Researcher: The target is an amine oxidase from Pseudomonadota: MTINPNADSIAQFCRYIDDCKPALKAQYQQLLAQDLSRQQWDGCFQRNVSAVLAQAYDEALAHLKTLPFDSAATPVNRGLSELTRQALTAFDGFVDDFLVFVVDTHRTSCALSNFPDEHKPDKAYVNEVKHEIAGLWWNFALNVNGHFLECG

The starting minibinder is: LRELLDEIEETNDKDELIDLAIEFMREIMGDDEEISEQAERQFRYFSNDDIREVVLRMFRHYEKLDDF

Here is the predicted structure of the unmutated complex.
Amino acid sequence: MTINPNADSIAQFCRYIDDCKPALKAQYQQLLAQDLSRQQWDGCFQRNVSAVLAQAYDEALAHLKTLPFDSAATPVNRGLSELTRQALTAFDGFVDDFLVFVVDTHRTSCALSNFPDEHKPDKAYVNEVKHEIAGLWWNFALNVNGHFLECG
Amino acid sequence: LRELLDEIEETNDKDELIDLAIEFMREIMGDDEEISEQAERQFRYFSNDDIREVVLRMFRHYEKLDDF
Repeated sequence: MTINPNADSIAQFCRYIDDCKPALKAQYQQLLAQDLSRQQWDGCFQRNVSAVLAQAYDEALAHLKTLPFDSAATPVNRGLSELTRQALTAFDGFVDDFLVFVVDTHRTSCALSNFPDEHKPDKAYVNEVKHEIAGLWWNFALNVNGHFLECG
Repeated sequence: LRELLDEIEETNDKDELIDLAIEFMREIMGDDEEISEQAERQFRYFSNDDIREVVLRMFRHYEKLDDF
């Protein structure tokens, strides 16, 4: 059986991302519960989502850099690396799953606590979080691709 | 931001596409000279479709909270 060494490293990265999911979700729940218990609605959505995702992006990039990648398997075109596409696809799935979890957790907490719908995050804060998440993704994507272009 | 994305989808000139992609990035994350220079260096080696793919992936994450 012939196994691409880079495919094995990407699979390990995917496993790392999956293994991190429960801890990050628990962290968000703790932060949300703390903010709700203090009735601190201003910025709690932005602070909690942005902080958890920033940490996740930093840890994912650091972990990716520890994995062995064969430079001989680096794409010839020197553009957007196929390894980059694979790494981003794996992490995009995690981000999507986390955001769904955040929305569901927030709605459930409000319903169980009998808080009115006006405790939804302010639209201005949601828009700011959208900018922060996209910026974190952009920085992550370019650093990931730069890493693969240098080593493979 | 949608208007800029539309221009990125239609522009075929590489230099113009790179400028638009960096402008798109700056609209979302603000000025960061190091990130802008990194993006410009990498995009010079991208096909136009690869540049569009990166921008579209970024935009998908930007839109994710619209459901919230």

Modeller: Every structure and outcome here is predicted, and none is measured.

Researcher: Does the binder mutation Gln42Ile weaken the interaction with the target?

Modeller: Yes, it is predicted to weaken it. Gln42 hydrogen-bonds to target Asn145 and the backbone of Leu142. Isoleucine's side chain can make neither bond, a plausible cause, though the variant cannot be placed reliably.

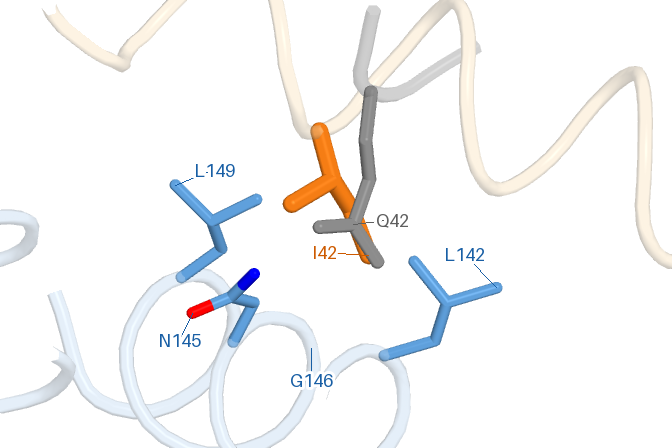
Gln42Ile, with the old side chain gray, the new one orange, and target Leu142, Asn145, Gly146 and Leu149 blue. Only one of the repeated predictions is pictured each time, with dashes for its possible hydrogen bonds; the text counts only contacts that most of the models share.

Researcher: Is the Ile28His variant expected to keep, gain or lose binding?

Modeller: It is expected to lose a great deal. Ile28 rests against target His131 and Ala134, and its backbone hydrogen-bonds to His131. The variant's pose is uncertain, but a polar ring may fit poorly here.

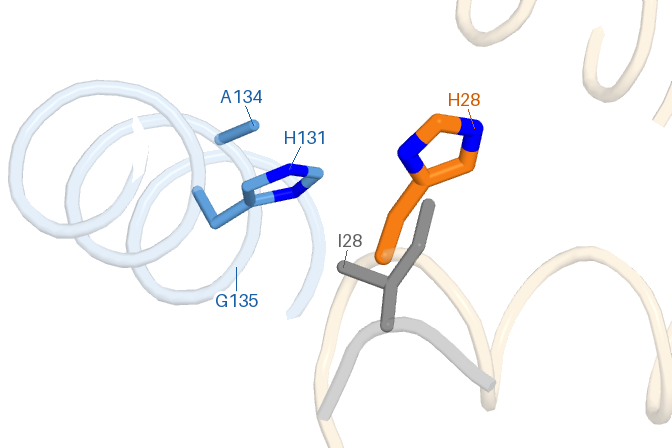
Ile28His beside target His131, Ala134 and Gly135.

Researcher: True or false: Val54Met would boost the binder's affinity.

Modeller: True, predicted affinity goes up, and this variant replaces the starting design as the reference. In helix 4, valine touches target Leu80 and Trp137. Methionine also reaches Leu88 and Trp138, so its longer, flexible chain probably fills this hydrophobic patch better. Elsewhere, binder Gln38 gains a hydrogen bond, while binder Lys64 loses a salt bridge.

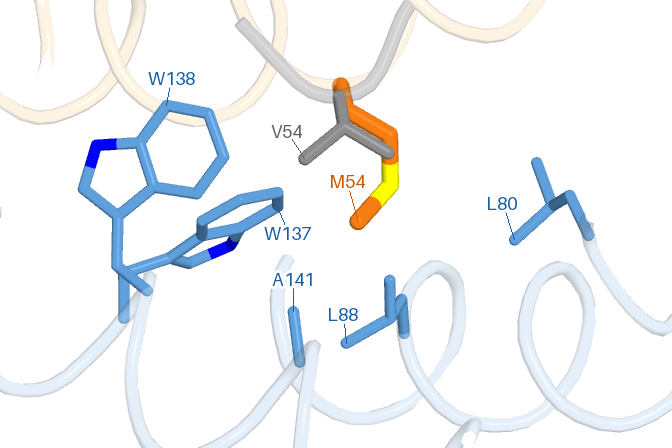
Val54Met among target Leu80, Leu88, Trp137, Trp138 and Ala141.

Researcher: Does Ile35Trp weaken the interaction?

Modeller: Yes, the modelled interaction is weaker. Ile35 only grazes target Asn139 and Leu142. Tryptophan meets target Trp138, but binder Val55 loses its contact there and binder Gln38 its hydrogen bond. The bulky ring may unsettle its neighbours.

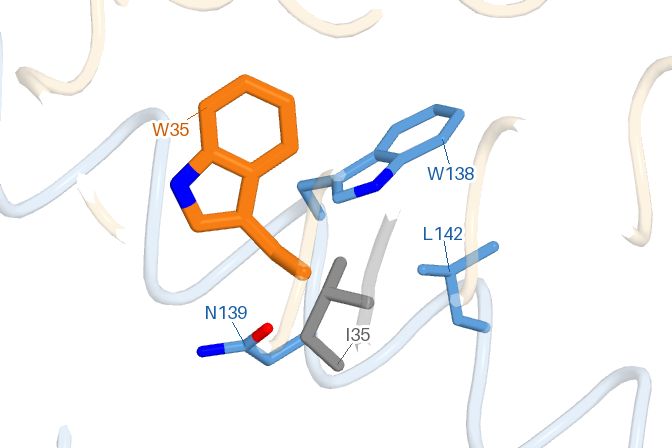
Ile35Trp near target Trp138, Asn139 and Leu142.

Researcher: Should Asp50Arg keep, gain or lose binding?

Modeller: A large loss is predicted. Asp50 lies against target Leu80 and forms a salt bridge with Arg85. No dependable pose emerges for the variant, but a positive charge would presumably repel that target arginine.

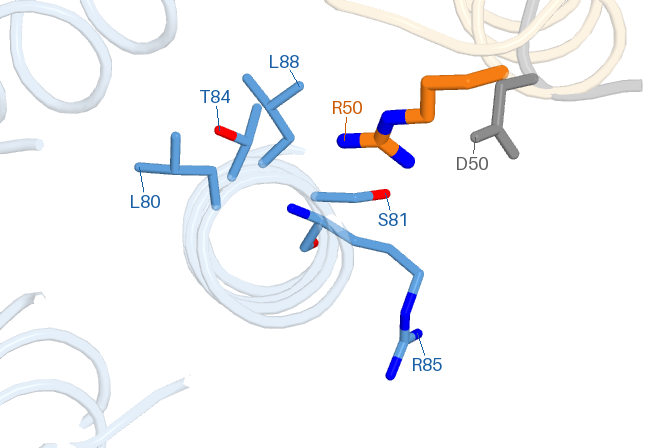
Asp50Arg with target Leu80, Arg85 and Leu88.

Researcher: True or false: Ile35Tyr would raise affinity.

Modeller: False; computed affinity goes down. Tyrosine makes fuller contact than isoleucine, meeting target Gly135, Trp138 and Asn139, but binder Ile28, Gln38 and Met54 each give up an interaction. As with tryptophan, a large ring seems to cost more than it adds.

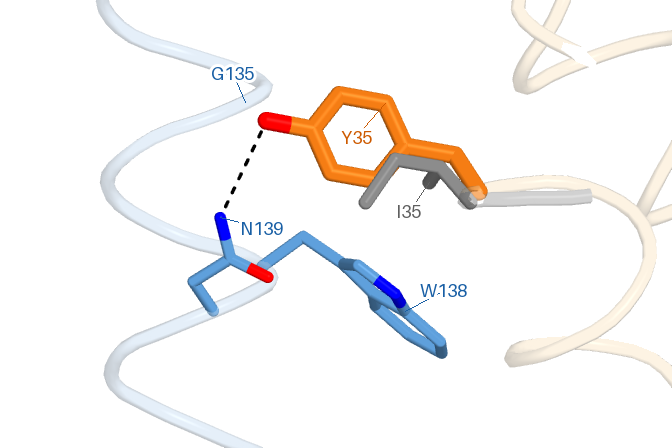
Ile35Tyr near target Gly135, Trp138 and Asn139, with the old binder laid onto the new pose.

Researcher: Do Gln42Asn, Phe43Ile and His61Phe together weaken the interaction?

Modeller: Yes, weaker binding is predicted. The shorter Asn42 still touches target Leu142 but lacks glutamine's hydrogen bonds. Ile43 keeps the contact with target Trp138. Phe61 adds contact with target Ile133 while forfeiting hydrogen bonds to Asp92 and Asp96. The lost bonds may explain the decline, but this trial cannot single out one mutation.

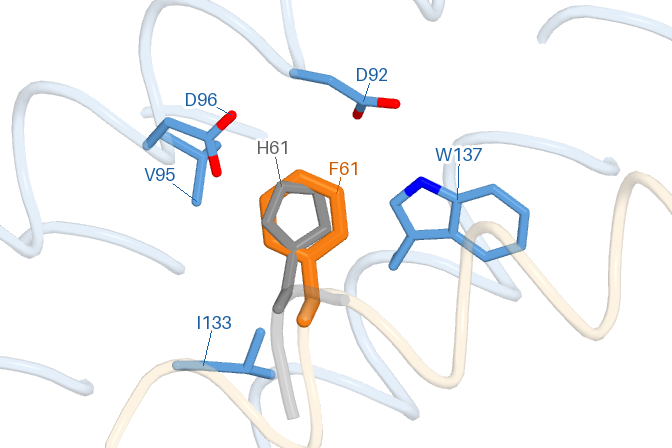
His61Phe among target Asp92, Val95, Asp96, Ile133 and Trp137.

Researcher: Is Leu65Phe likely to keep, gain or lose binding?

Modeller: It is expected to keep it, and the reference retains leucine. Both side chains touch target Leu99, Val126 and Lys130, and the ring trades Val129 for Val103. This surface appears to accept either hydrophobic shape.

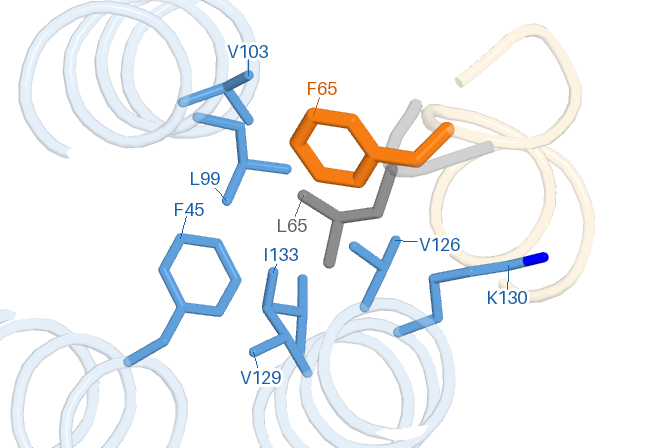
Leu65Phe with target Leu99, Val103, Val126, Val129 and Lys130.

Researcher: True or false: combining Glu27Leu, Asp50Phe and Met54Asn would boost affinity.

Modeller: False; predicted affinity falls sharply, with no trustworthy pose. Glu27 hardly reaches target His131. However, Phe50 cannot form the salt bridge to target Arg85, and Asn54 puts a short polar group where methionine meets target leucines and tryptophans. Those two are plausible causes, though neither is isolated.

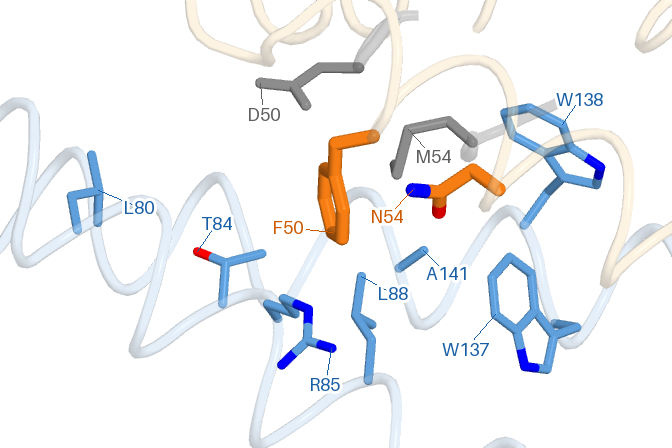
Met54Asn and Asp50Phe near target Leu80, Arg85, Leu88, Trp137 and Trp138.

Researcher: Do Phe24Leu, Ile35Ala and Lys64Arg together weaken the interaction?

Modeller: No, the modelled interaction is essentially unaffected, and none is carried forward. Position 24 has no lasting target contact with either residue, and position 35 remains marginal. Arg64 keeps lysine's contacts with target Asp96 and Leu99 and adds a salt bridge to Asp96. Binder His61 loses its bond to that aspartate, perhaps cancelling any benefit.

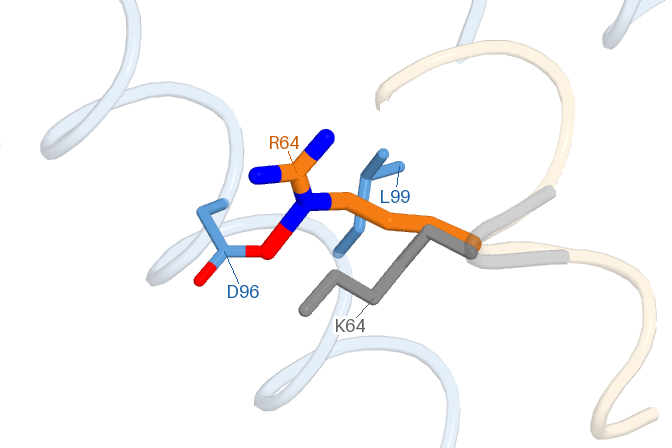
Lys64Arg beside target Asp96 and Leu99.

Researcher: Would Glu53Ser keep, gain or lose binding?

Modeller: It is predicted to lose heavily. Glu53 forms a salt bridge with target Arg85, whereas short, neutral serine makes no persistent contact. Together with Asp50Arg, this suggests that the target arginine favors having both acidic partners.

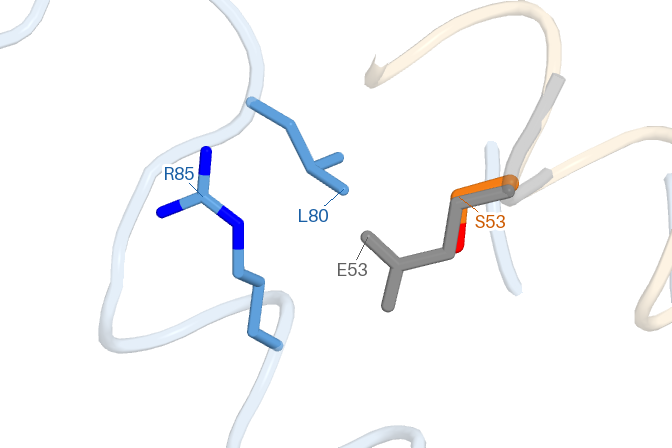
Glu53Ser near target Leu80 and Arg85.

Researcher: True or false: Gln38Met would increase affinity.

Modeller: True, computed affinity rises, and Met38 joins Met54 in the reference. Glutamine touches target Leu142 and hydrogen-bonds to its backbone. Methionine gives up that bond but lies against both Leu142 and Asn143, while binder Ile35 settles against target Asn139. The broader packing apparently outweighs the lost bond.

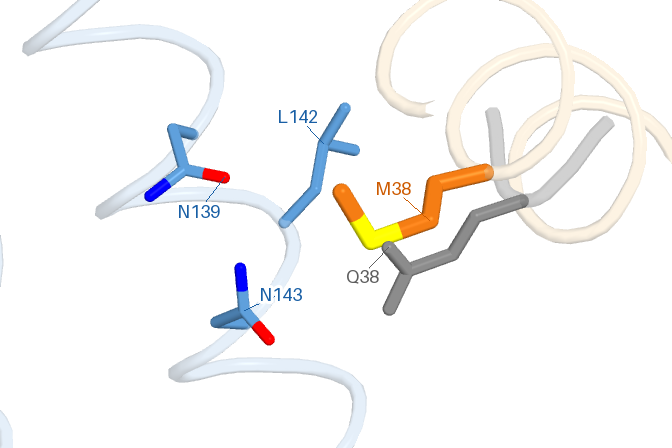
Gln38Met with target Asn139, Leu142 and Asn143.

Researcher: Does Glu37Arg weaken the interaction?

Modeller: No, predicted binding is about the same, so the reference stands. Neither residue holds a contact with the target, which probably explains why reversing the charge is tolerated.

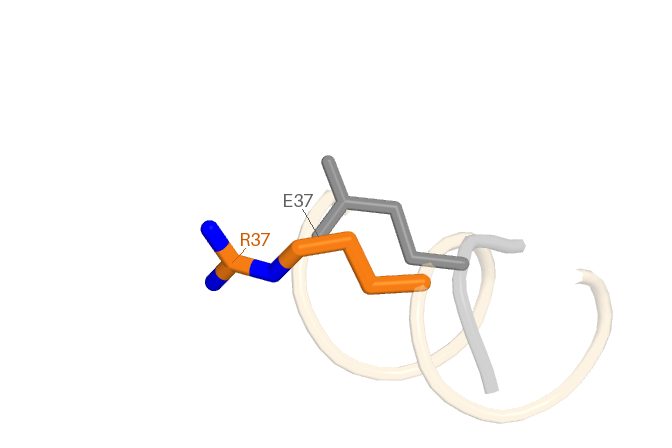
Glu37Arg, with no target residue close enough to be drawn.

Researcher: Is a variant with Met25Gln, Tyr45Gln and Phe68Leu expected to keep, gain or lose binding?

Modeller: A large gain is expected, and all three enter the reference. Gln25 preserves methionine's contact with target Trp138 and adds a hydrogen bond to it. Gln45 only brushes target Arg78, where tyrosine rests against it. At the binder's C-terminus, Leu68 keeps target Val103, exchanges Phe45, Pro121 and Val126 for Leu99 and Val100, and hydrogen-bonds through its backbone to Arg107. The new bonds and reseated tail may both help, but no single mutation can take the credit.

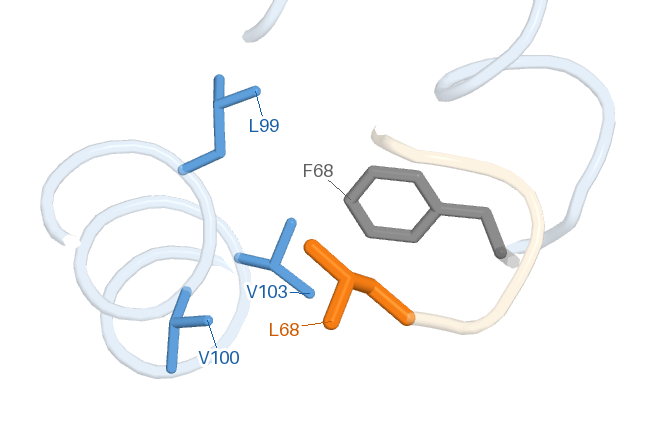
Phe68Leu near target Leu99, Val100 and Val103, with the old binder laid onto the new pose.

Researcher: True or false: Ile28Ser, Phe46Leu and Met58Asn together would boost affinity.

Modeller: False; modelled affinity drops steeply. Ser28 keeps the backbone bond to target His131 but loses the packing against His131 and Ala134. Leu46 still meets target Gly79 and Leu80. Asn58 retains target Ala134, Trp137 and Trp138, even adding a hydrogen bond to the Ala134 backbone, yet binder Met54 loses both tryptophans. Poorer hydrophobic packing is a likely cause, though the mutations' separate shares are unknown.

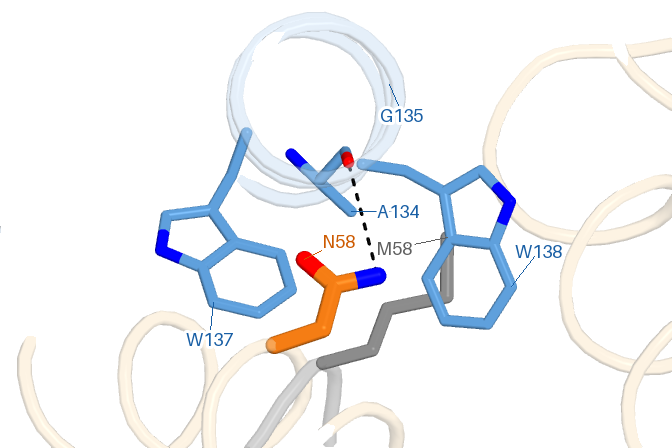
Met58Asn among target Ala134, Gly135, Trp137 and Trp138.

Researcher: Does Gln42Val weaken the interaction?

Modeller: Yes, it is predicted to weaken it greatly. Valine touches target Leu142 but loses the hydrogen bonds to its backbone and to Asn145, along with the packing against Asn145 and Leu149. Considering the isoleucine and asparagine variants too, this position seems to need both glutamine's reach and its amide.

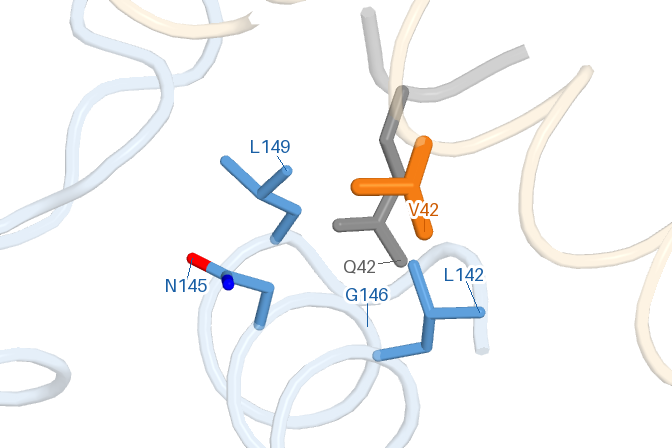
Gln42Val beside target Leu142, Asn145, Gly146 and Leu149.

Researcher: Which design is best overall?

Modeller: The one carrying Met25Gln, Gln38Met, Tyr45Gln, Val54Met and Phe68Leu, which is predicted to bind far better than the start. Its sequence is: LRELLDEIEETNDKDELIDLAIEFQREIMGDDEEISEMAERQFRQFSNDDIREMVLRMFRHYEKLDDL

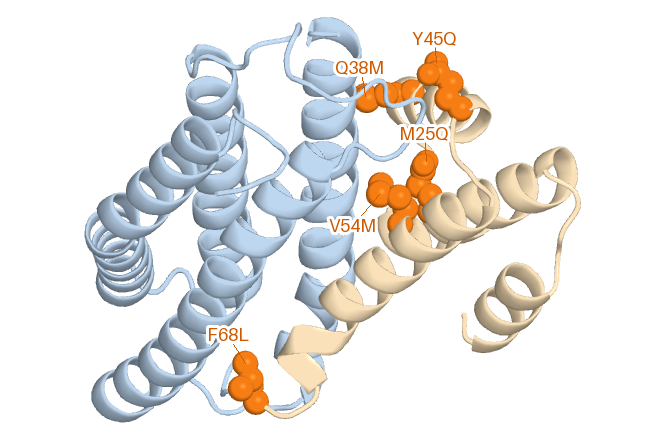
The final complex, with the target pale blue, the binder pale orange and the side chains that differ from the start as orange spheres.

Researcher: What does this target want from a binder?

Modeller: The predictions favor a hydrophobic centre, with binder Met54 and Met58 against target Trp137 and Trp138, and binder Met29 and Phe43 also covering the latter. Around it, they favor isoleucine at 28 against target His131 and Ala134, and methionine at 38 along target Leu142 and Asn143.

The favored polar anchors are binder Gln42, bonded to target Leu142 and Asn145, and binder Asp50 and Glu53, paired with target Arg85. Binder Gln25, Gln45 and Leu68 are supported only as a set. Position 65 accepts leucine or phenylalanine, and position 37 either charge.

The predictions argue against removing either of those acids, replacing Gln42, or putting large aromatic rings at 35. Polar replacements at 28, 54 and 58 also look unfavorable, although the evidence for the last two comes only from combined mutations.